Student: The target is a Mut7-C RNAse domain-containing protein from Desulfovibrionaceae, with this sequence: MRIGEQEVDFSYLPGQDDTMDLWPASVPVDVTRETRLRSALARAGRFLVDENVAGLVPLLRGLGLDTVYDRTWSDAHIAETAFREARVLLSRDRALLKRSCVQHGRLVRSQQPDEQLVEVLALYPRPGDAIPFTRCLRCNCLLQPVAKERIRHRLEPRTKRYYDRFSICPECDRLFWPGSHQRSMWERYVSLGVADAREIPDRLD

The starting design is a 74-residue minibinder: MKIRFFNGKEVEVPGLSLKDVEEIDIIILDYNPDTNKVVFVLKGLTKDGPKHYYAEVDLDSDEQPEVKEEPIKL

Predicted starting complex, target first:
């Protein structure tokens, strides 16, 4: 039996006859409730991404979602960090996801990043305060506005001529502006159905 | 104990009973509605410590899936 066209999660209830009942939950599902075995998710839209799904990192960060990724971390450190920071751990590695401190883990089925993004956001919808293009794609930090005159010497001629709003990553010093790259990412999000074309960010309009 | 899914499928977890757990939780790692397959980790806190089980279940199958008790790994 199929349950609609969207990814779903399950609710459960321990019964009296040594049975625990599971059923598909209507969205939203209260899988975030704290128990002795599971910490609460304190904030929606916070992820930790394993190397085998690293293509998700720029896609999630581009939507304004707080996404931790470090390819140098051991599985133990990944699992511990996801637990400590109350993040949803995204991976294709079953051994990682089975670790005892993993409490909000998802096995990502798809191998292609676009399909992975659709799969993940069907379960964990983007919160309203996750604003596209507000996070550094490399560093995950929030971008800061920067006056054009302070970085004018760093701009290619066409960028200098046509754009006036710039942001900078305080960690890696990269510049971001509403150019063809961000417009292409927005069009990608809209075509995947993870963003509404009518809600185009002001910086791109 | 048994896990009973919405379609009536029952999965036996013979090493754990609800009467013996102080707390129980299940983590659905994946559910694929196209294939009707579930991957889960069942976590029980017993008097003798935590017990964790892993299974991959075909909800359309009548067969009992392999339910593996997993070593506790931090």
């Amino acid at each position: 039996m199929r349950i609609g066209e969207q990814e779903v999660d399950f609710s459960y209830l321990p019964g009296q006859d040594d049975t625990m009942d599971l059923w598909p939950a209507s969205v939203p599902v209260d899988v975030t409730r704290e128990t002795r075995l599971r910490s609460a998710l304190a904030r929606a839209g916070r992820f930790l991404v394993d190397e085998n799904v690293a293509g998700l990192v720029p896609l999630l960060r581009g939507l304004g979602l707080d996404t931790v990724y470090d390819r140098t971390w051991s599985d133990a450190h990944i699992a511990e960090t996801a637990f400590r920071e109350a993040r949803v751990l995204l991976s294709r590695d079953r051994a990682l996801l089975k670790r005892s401190c993993v409490q909000h883990g998802r096995l990502v089925r798809s191998q292609q990043p676009d399909e992975q993004l659709v799969e993940v956001l069907a379960l964990y919808p983007r919160p309203g305060d996750a604003i596209p293009f507000t996070r550094c794609l490399r560093c995950n930090c929030l971008l800061q506005p920067v006056a054009k005159e302070r970085i004018r010497h760093r701009l290619e001629p066409r960028t200098k001529r046509y754009y006036d709003r710039f942001s900078i990553c305080p960690e890696c010093d990269r510049l971001f502006w509403p150019g063809s790259h961000q417009r292409s990412m927005w069009e990608r999000y809209v075509s995947l159905g993870v963003a509404d074309a009518r809600e185009i960010p002001d910086r791109l309009d | 104990m048994k896990i009973r899914f919405f379609n009536g499928k029952e999965v036996e977890v013979p090493g754990l009973s609800l009467k013996d757990v102080e707390e129980i939780d299940i983590i659905i790692l994946d559910y694929n509605p196209d294939t009707n397959k579930v991957v889960f980790v069942l976590k029980g806190l017993t008097k003798d410590g935590p017990k964790h089980y892993y299974a991959e279940v075909d909800l359309d199958s009548d067969e009992q899936p392999e339910v593996k008790e997993e070593p506790i790994k931090l």

How does it sit on the target?

Tutor: All structures and binding effects here are computed, not measured in a laboratory. The binder's first strand pairs backbone to backbone with target Asp18, Met20 and Leu22. Its third strand runs from acidic residues beside target Arg36 and Arg38 into a hydrophobic stretch against target Tyr12, Phe10 and Leu97. Later strands and the tail meet target Arg94, Lys98 and Ser100.

Student: What does mutating binder arginine 4 to leucine do?

Tutor: Predicted affinity is about unchanged. This first-strand residue gives up its salt bridge to target Asp21 and contact with Thr19, but leucine rests against Asp21 and preserves the backbone pairing. The bridge therefore seems dispensable. The starting sequence remains our working design.

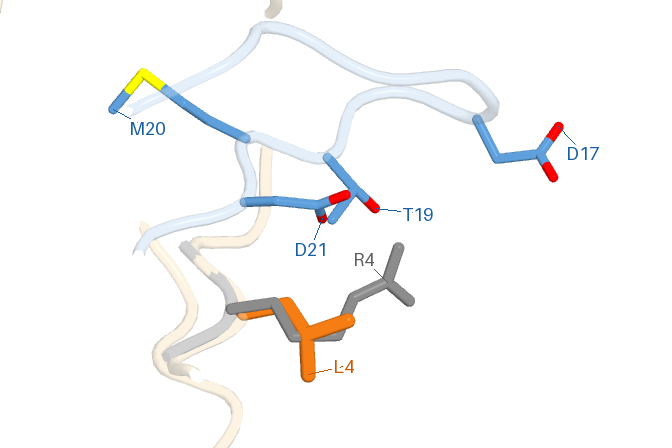
Arginine 4 to leucine, with the old side chain gray, the new one orange, and target residues including Thr19 and Asp21 blue. Only one of the repeated predictions is pictured each time, with dashes for its possible hydrogen bonds; the text goes by what most predictions agree on, which may be fewer bonds.

Student: And asparagine 32 to tryptophan?

Tutor: Computed binding goes down. In the third strand, asparagine lies against target Arg109. Tryptophan may be too bulky there, but this design has no reliable modelled pose to show it.

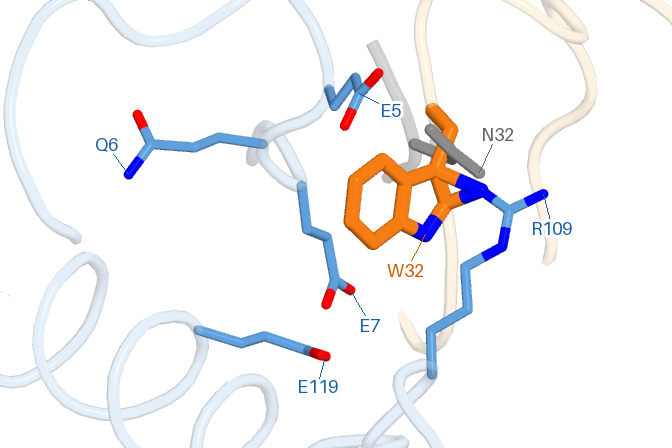
Asparagine 32 to tryptophan, near target Glu7 and Arg109.

Student: What about asparagine 32 to aspartate, lysine 43 to threonine, aspartate 60 to leucine and lysine 73 to tryptophan together?

Tutor: The predicted effect is negative. Originally, binder Asn32 touches target Arg109, binder Lys43 hydrogen-bonds to the backbone of target Ser100 and Val102, and binder Lys73 also bonds to Ser100. Binder Asp60 has no lasting contact. Threonine may be too short to replace lysine, but the new geometry is uncertain and no mutation is isolated.

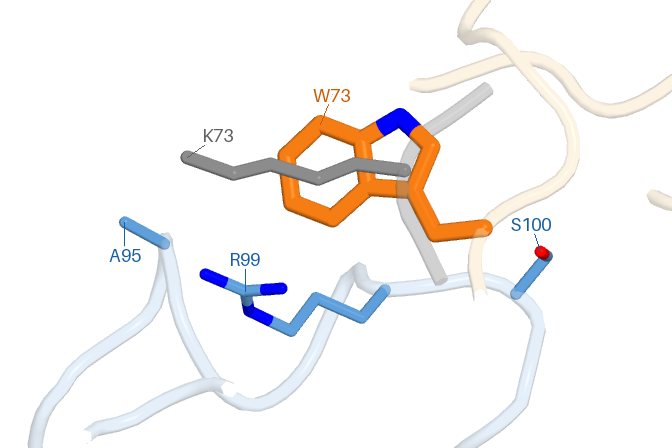
Lysine 73 to tryptophan, near target Arg99 and Ser100.

Student: How about isoleucine 27 to glutamine, valine 39 to isoleucine, histidine 52 to glutamine and lysine 73 to glutamate?

Tutor: Predicted affinity rises, and this becomes the working design. Binder Gln27 still touches target Gln103, while position 39 shifts from target Leu107 to Arg94. Binder Gln52 adds a hydrogen bond to the backbone of target Lys98, and the tail no longer puts a positive charge beside target Arg99. Either could help, although binder Tyr54 loses its hydrogen bond to Arg94. The credit belongs to the group.

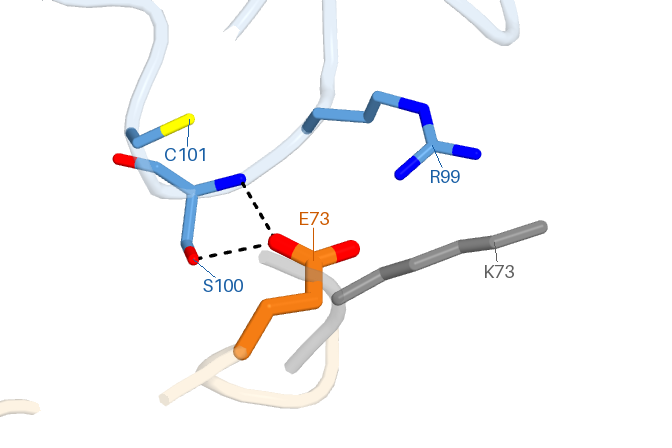
Lysine 73 to glutamate, near target Arg99 and Ser100.

Student: From there, what of arginine 4 to methionine, phenylalanine 5 to tyrosine, isoleucine 28 to serine and glutamate 56 to arginine?

Tutor: Computed binding goes down sharply, with no dependable pose. In the working design, binder Phe5 and Ile28 cover target Leu22 and Phe10, and binder Glu56 forms a salt bridge with target Arg94. Lost hydrophobic contact and the reversed charge are plausible causes, more so than position 4, which tolerates leucine.

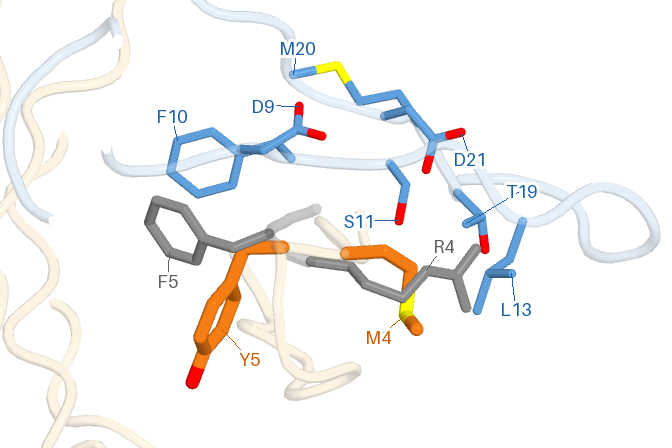
Arginine 4 to methionine and phenylalanine 5 to tyrosine, near target Phe10 and Asp21.

Student: Suppose we take isoleucine 28 to tyrosine, glycine 44 to tryptophan, tyrosine 54 to serine and glutamate 73 to threonine?

Tutor: The predicted effect is strongly negative. Beforehand, these positions respectively touch target Phe10, graze Leu37, lean on Lys98 and hydrogen-bond to Ser100. The added rings might crowd the interface, but their placement is unresolved.

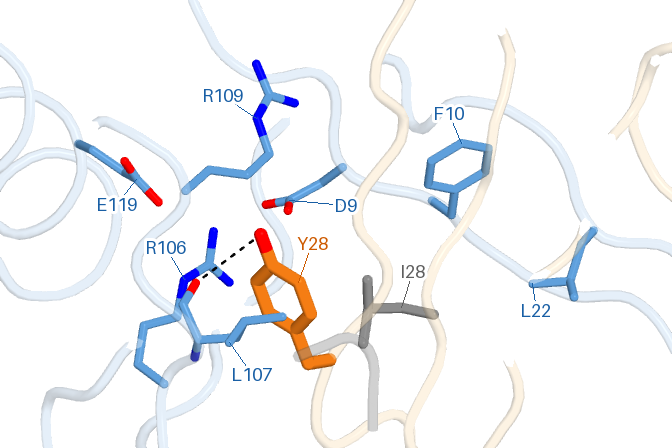
Isoleucine 28 to tyrosine, near target Phe10 and Arg106.

Student: What happens with leucine 18 to alanine?

Tutor: Predicted affinity falls. This loop leucine nestles against target Pro14, Asp18 and Thr19. Alanine retains only the contacts with Asp18, including the backbone hydrogen bond, which suggests that leucine's reach matters.

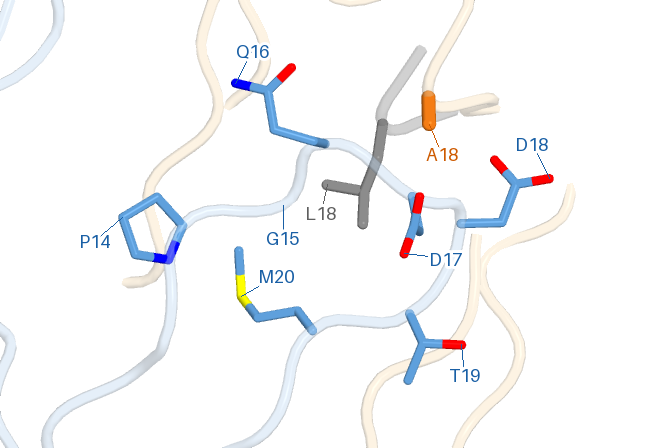
Leucine 18 to alanine, near target Pro14, Asp18 and Thr19.

Student: And phenylalanine 5 to arginine with threonine 35 to asparagine?

Tutor: Computed binding goes down steeply, and the binder cannot be placed reliably. Binder Phe5 normally lies on target Leu22, whereas binder Thr35 only brushes target Arg2 from a loop. Putting a charge against that leucine seems the likelier problem.

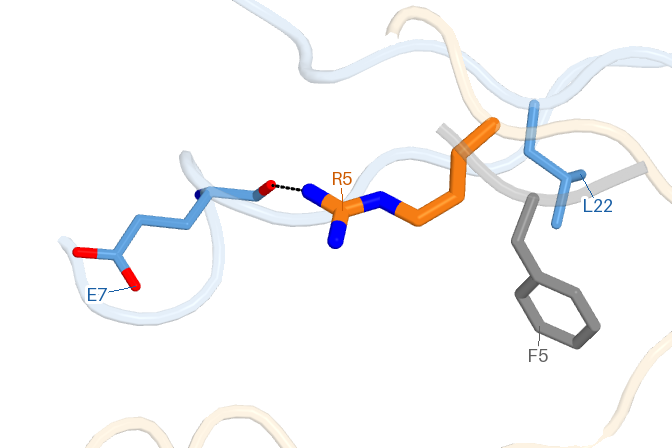
Phenylalanine 5 to arginine, near target Glu7 and Leu22.

Student: What about leucine 29 to alanine?

Tutor: There is a large fall in predicted affinity. This third-strand leucine fits against target Leu97 and Gly105 while its backbone pairs with target Leu107. No trustworthy pose emerges for alanine, but trimming the side chain probably removes a hydrophobic anchor.

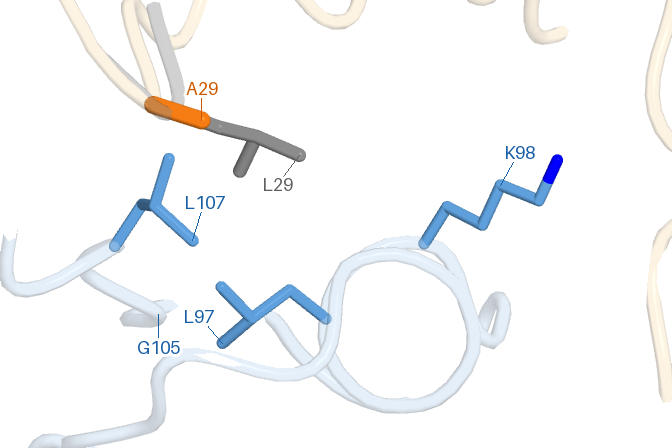
Leucine 29 to alanine, near target Leu97, Gly105 and Leu107.

Student: How does leucine 18 to valine with glutamate 23 to glutamine fare?

Tutor: Its predicted effect is strongly negative. Valine, like alanine, misses target Pro14 and Thr19. Glutamine loses the third-strand glutamate's hold on target Arg36 and Leu37, and the salt bridges from binder Glu22 and Asp25 to target Arg36 and Arg38 disappear too. New hydrogen bonds around target Arg94, Arg99 and Ser100 apparently cannot compensate.

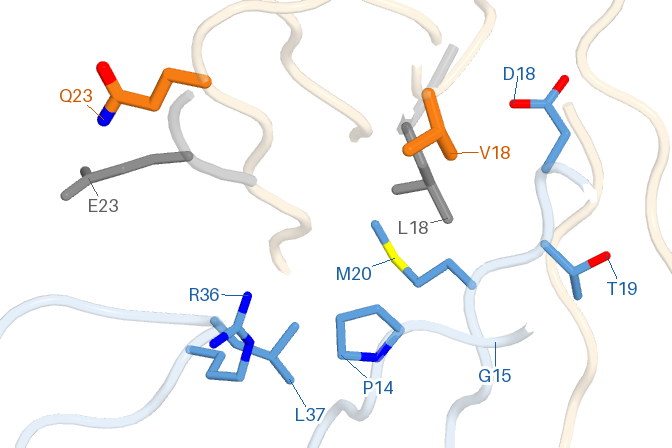
Leucine 18 to valine and glutamate 23 to glutamine, near target Pro14 and Arg36.

Student: Consider isoleucine 28 to tyrosine, proline 33 to tyrosine, threonine 35 to glutamate and tyrosine 54 to glutamate.

Tutor: Predicted affinity falls a long way. The replaced loop residues, binder Pro33 and Thr35, sit by target Glu5 and Arg2, while binder Ile28 and Tyr54 meet target Phe10 and Lys98. Changing the latter pair again accompanies a large loss, but without a credible pose the cause stays open.

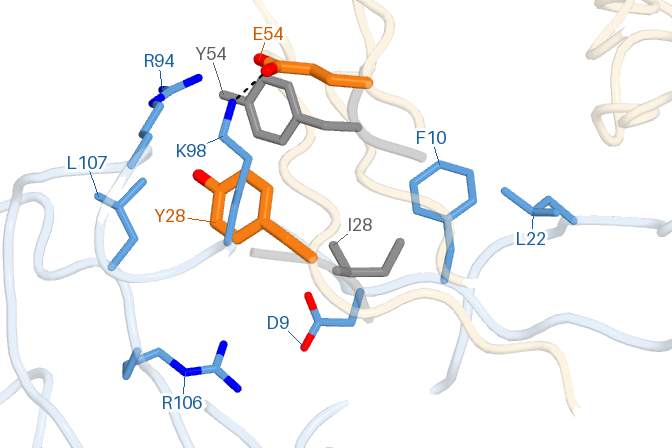
Isoleucine 28 to tyrosine and tyrosine 54 to glutamate, near target Phe10, Arg94 and Lys98.

Student: And glutamate 23 to methionine alone?

Tutor: Computed binding goes down. Methionine makes no stable contact, forfeiting the hydrogen bond to target Arg36's backbone and the packing against Arg36 and Leu37. The neighbouring salt bridges vanish, as with glutamine. Negative charge here probably helps seat the strand against these arginines.

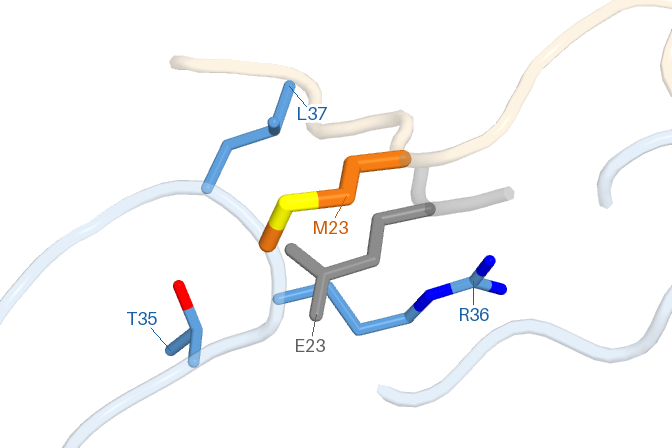
Glutamate 23 to methionine, near target Thr35, Arg36 and Leu37.

Student: What do proline 50 to leucine and isoleucine 72 to valine give?

Tutor: The predicted effect is positive, so both join the working design. In the fifth strand, leucine grazes target Leu37 and Ser100, where proline has no persistent contact. In the tail, valine touches Ser100 more lightly than isoleucine, and binder Ile39 leaves target Arg94. These contacts do not explain the gain, though leucine generally suits a strand better than proline.

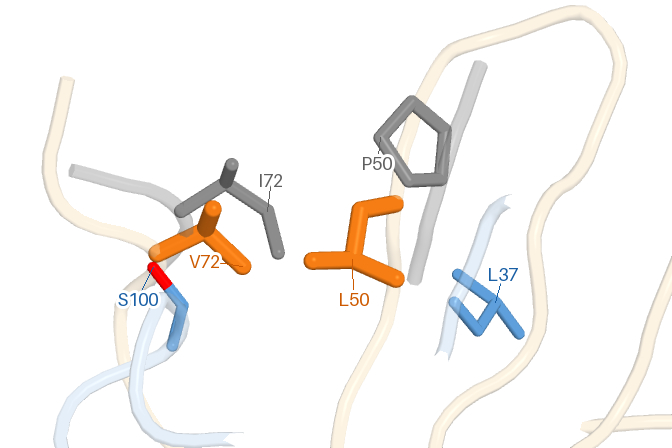
Isoleucine 72 to valine and proline 50 to leucine, near target Leu37 and Ser100.

Student: How about leucine 29 to alanine with glutamine 52 to asparagine?

Tutor: Predicted affinity falls sharply. Alanine keeps the backbone pairing with target Leu107 but loses Leu97 and Gly105, supporting the anchor interpretation. The shorter asparagine still touches target Ser100 but no longer bonds to target Lys98's backbone; its share of the loss is unclear.

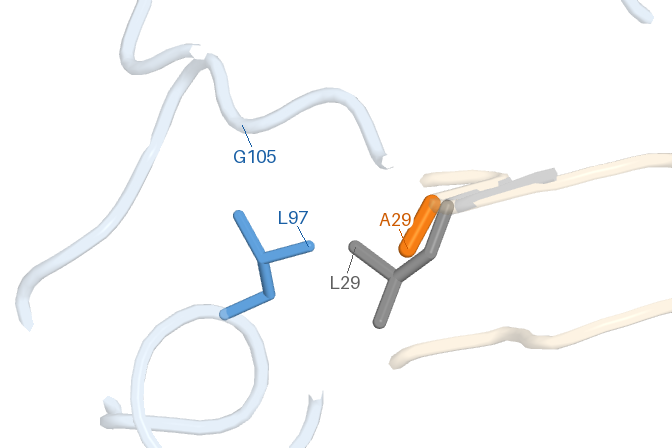
Leucine 29 to alanine, near target Leu97 and Gly105.

Student: And proline 33 to asparagine?

Tutor: Computed binding goes up, and the working design takes this mutation. Proline only skims target Arg2 and Arg109. Asparagine settles against target Gln6 and Glu7 and hydrogen-bonds to Glu7's backbone, so a polar amide and a freer loop seem to suit this spot. Elsewhere, the binder adds contacts with target Asp9, Phe10 and Arg38 while losing hydrogen bonds to target Gly105 and Arg109.

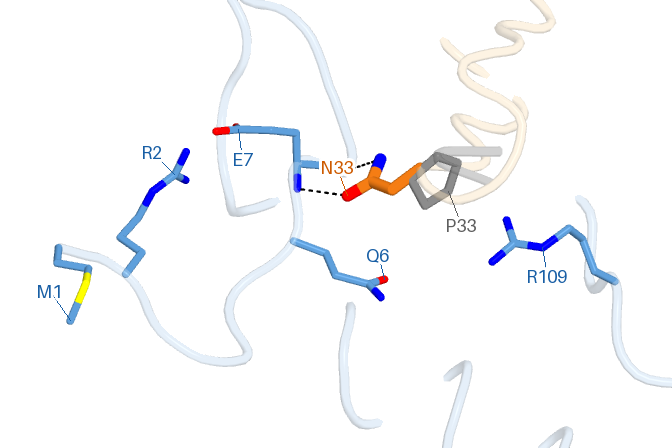
Proline 33 to asparagine, near target Gln6 and Glu7.

Student: What of tyrosine 31 to valine with tyrosine 54 to glutamine?

Tutor: The predicted effect is strongly negative. Third-strand valine keeps target Phe10 and gains Ile3, Val8 and Arg109, but loses Glu7, and binder Asn33 no longer lies against target Gln6 and Glu7. Fifth-strand glutamine hydrogen-bonds to target Lys98 but gives up tyrosine's bond and packing with Arg94. Either ring could be what is missed.

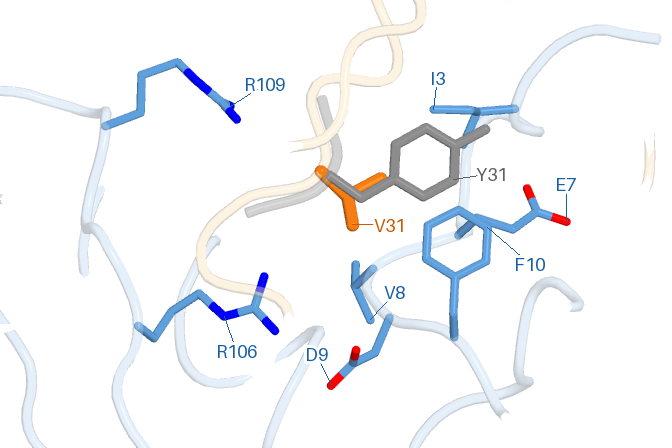
Tyrosine 31 to valine, near target Glu7, Val8 and Phe10.

Student: Which design comes out best overall?

Tutor: The one combining isoleucine 27 to glutamine, proline 33 to asparagine, valine 39 to isoleucine, proline 50 to leucine, histidine 52 to glutamine, isoleucine 72 to valine and lysine 73 to glutamate. Its predicted affinity is far above the start's, and its interface is modelled with confidence. Its sequence is: MKIRFFNGKEVEVPGLSLKDVEEIDIQILDYNNDTNKVIFVLKGLTKDGLKQYYAEVDLDSDEQPEVKEEPVEL

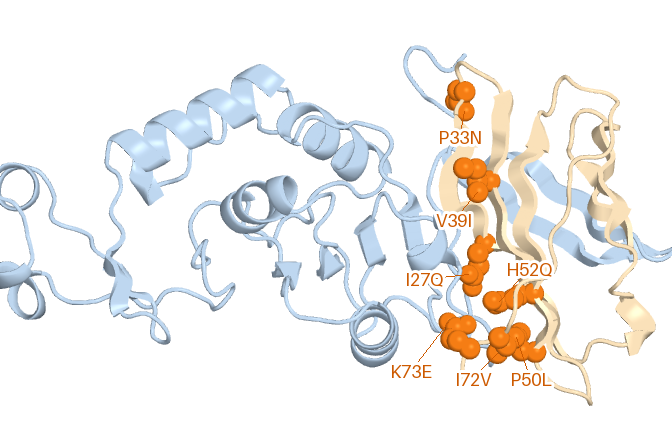
The final complex, with the target pale blue, the binder pale orange and side chains that differ from the start as orange spheres.

Student: So what does this target want from a binder?

Tutor: The predictions favor backbone pairing with target Met20, Leu22 and Leu107, supported by hydrophobic side chains. The clearest cases are binder Leu29 against target Leu97 and binder Leu18 against target Pro14. They also favor binder Glu23 beside target Arg36, and binder Asn33 bonding to the backbone of target Glu7.

Less directly, the combined mutations support keeping binder Phe5, Ile28 and Tyr31 around target Phe10, and binder Gln52, Tyr54, Glu56 and Glu73 along the basic patch of target Arg94, Lys98 and Arg99. The predictions argue against shortening the anchoring leucines, neutralizing binder position 23 or putting tryptophan at position 32, and probably against placing charge on the hydrophobic contacts.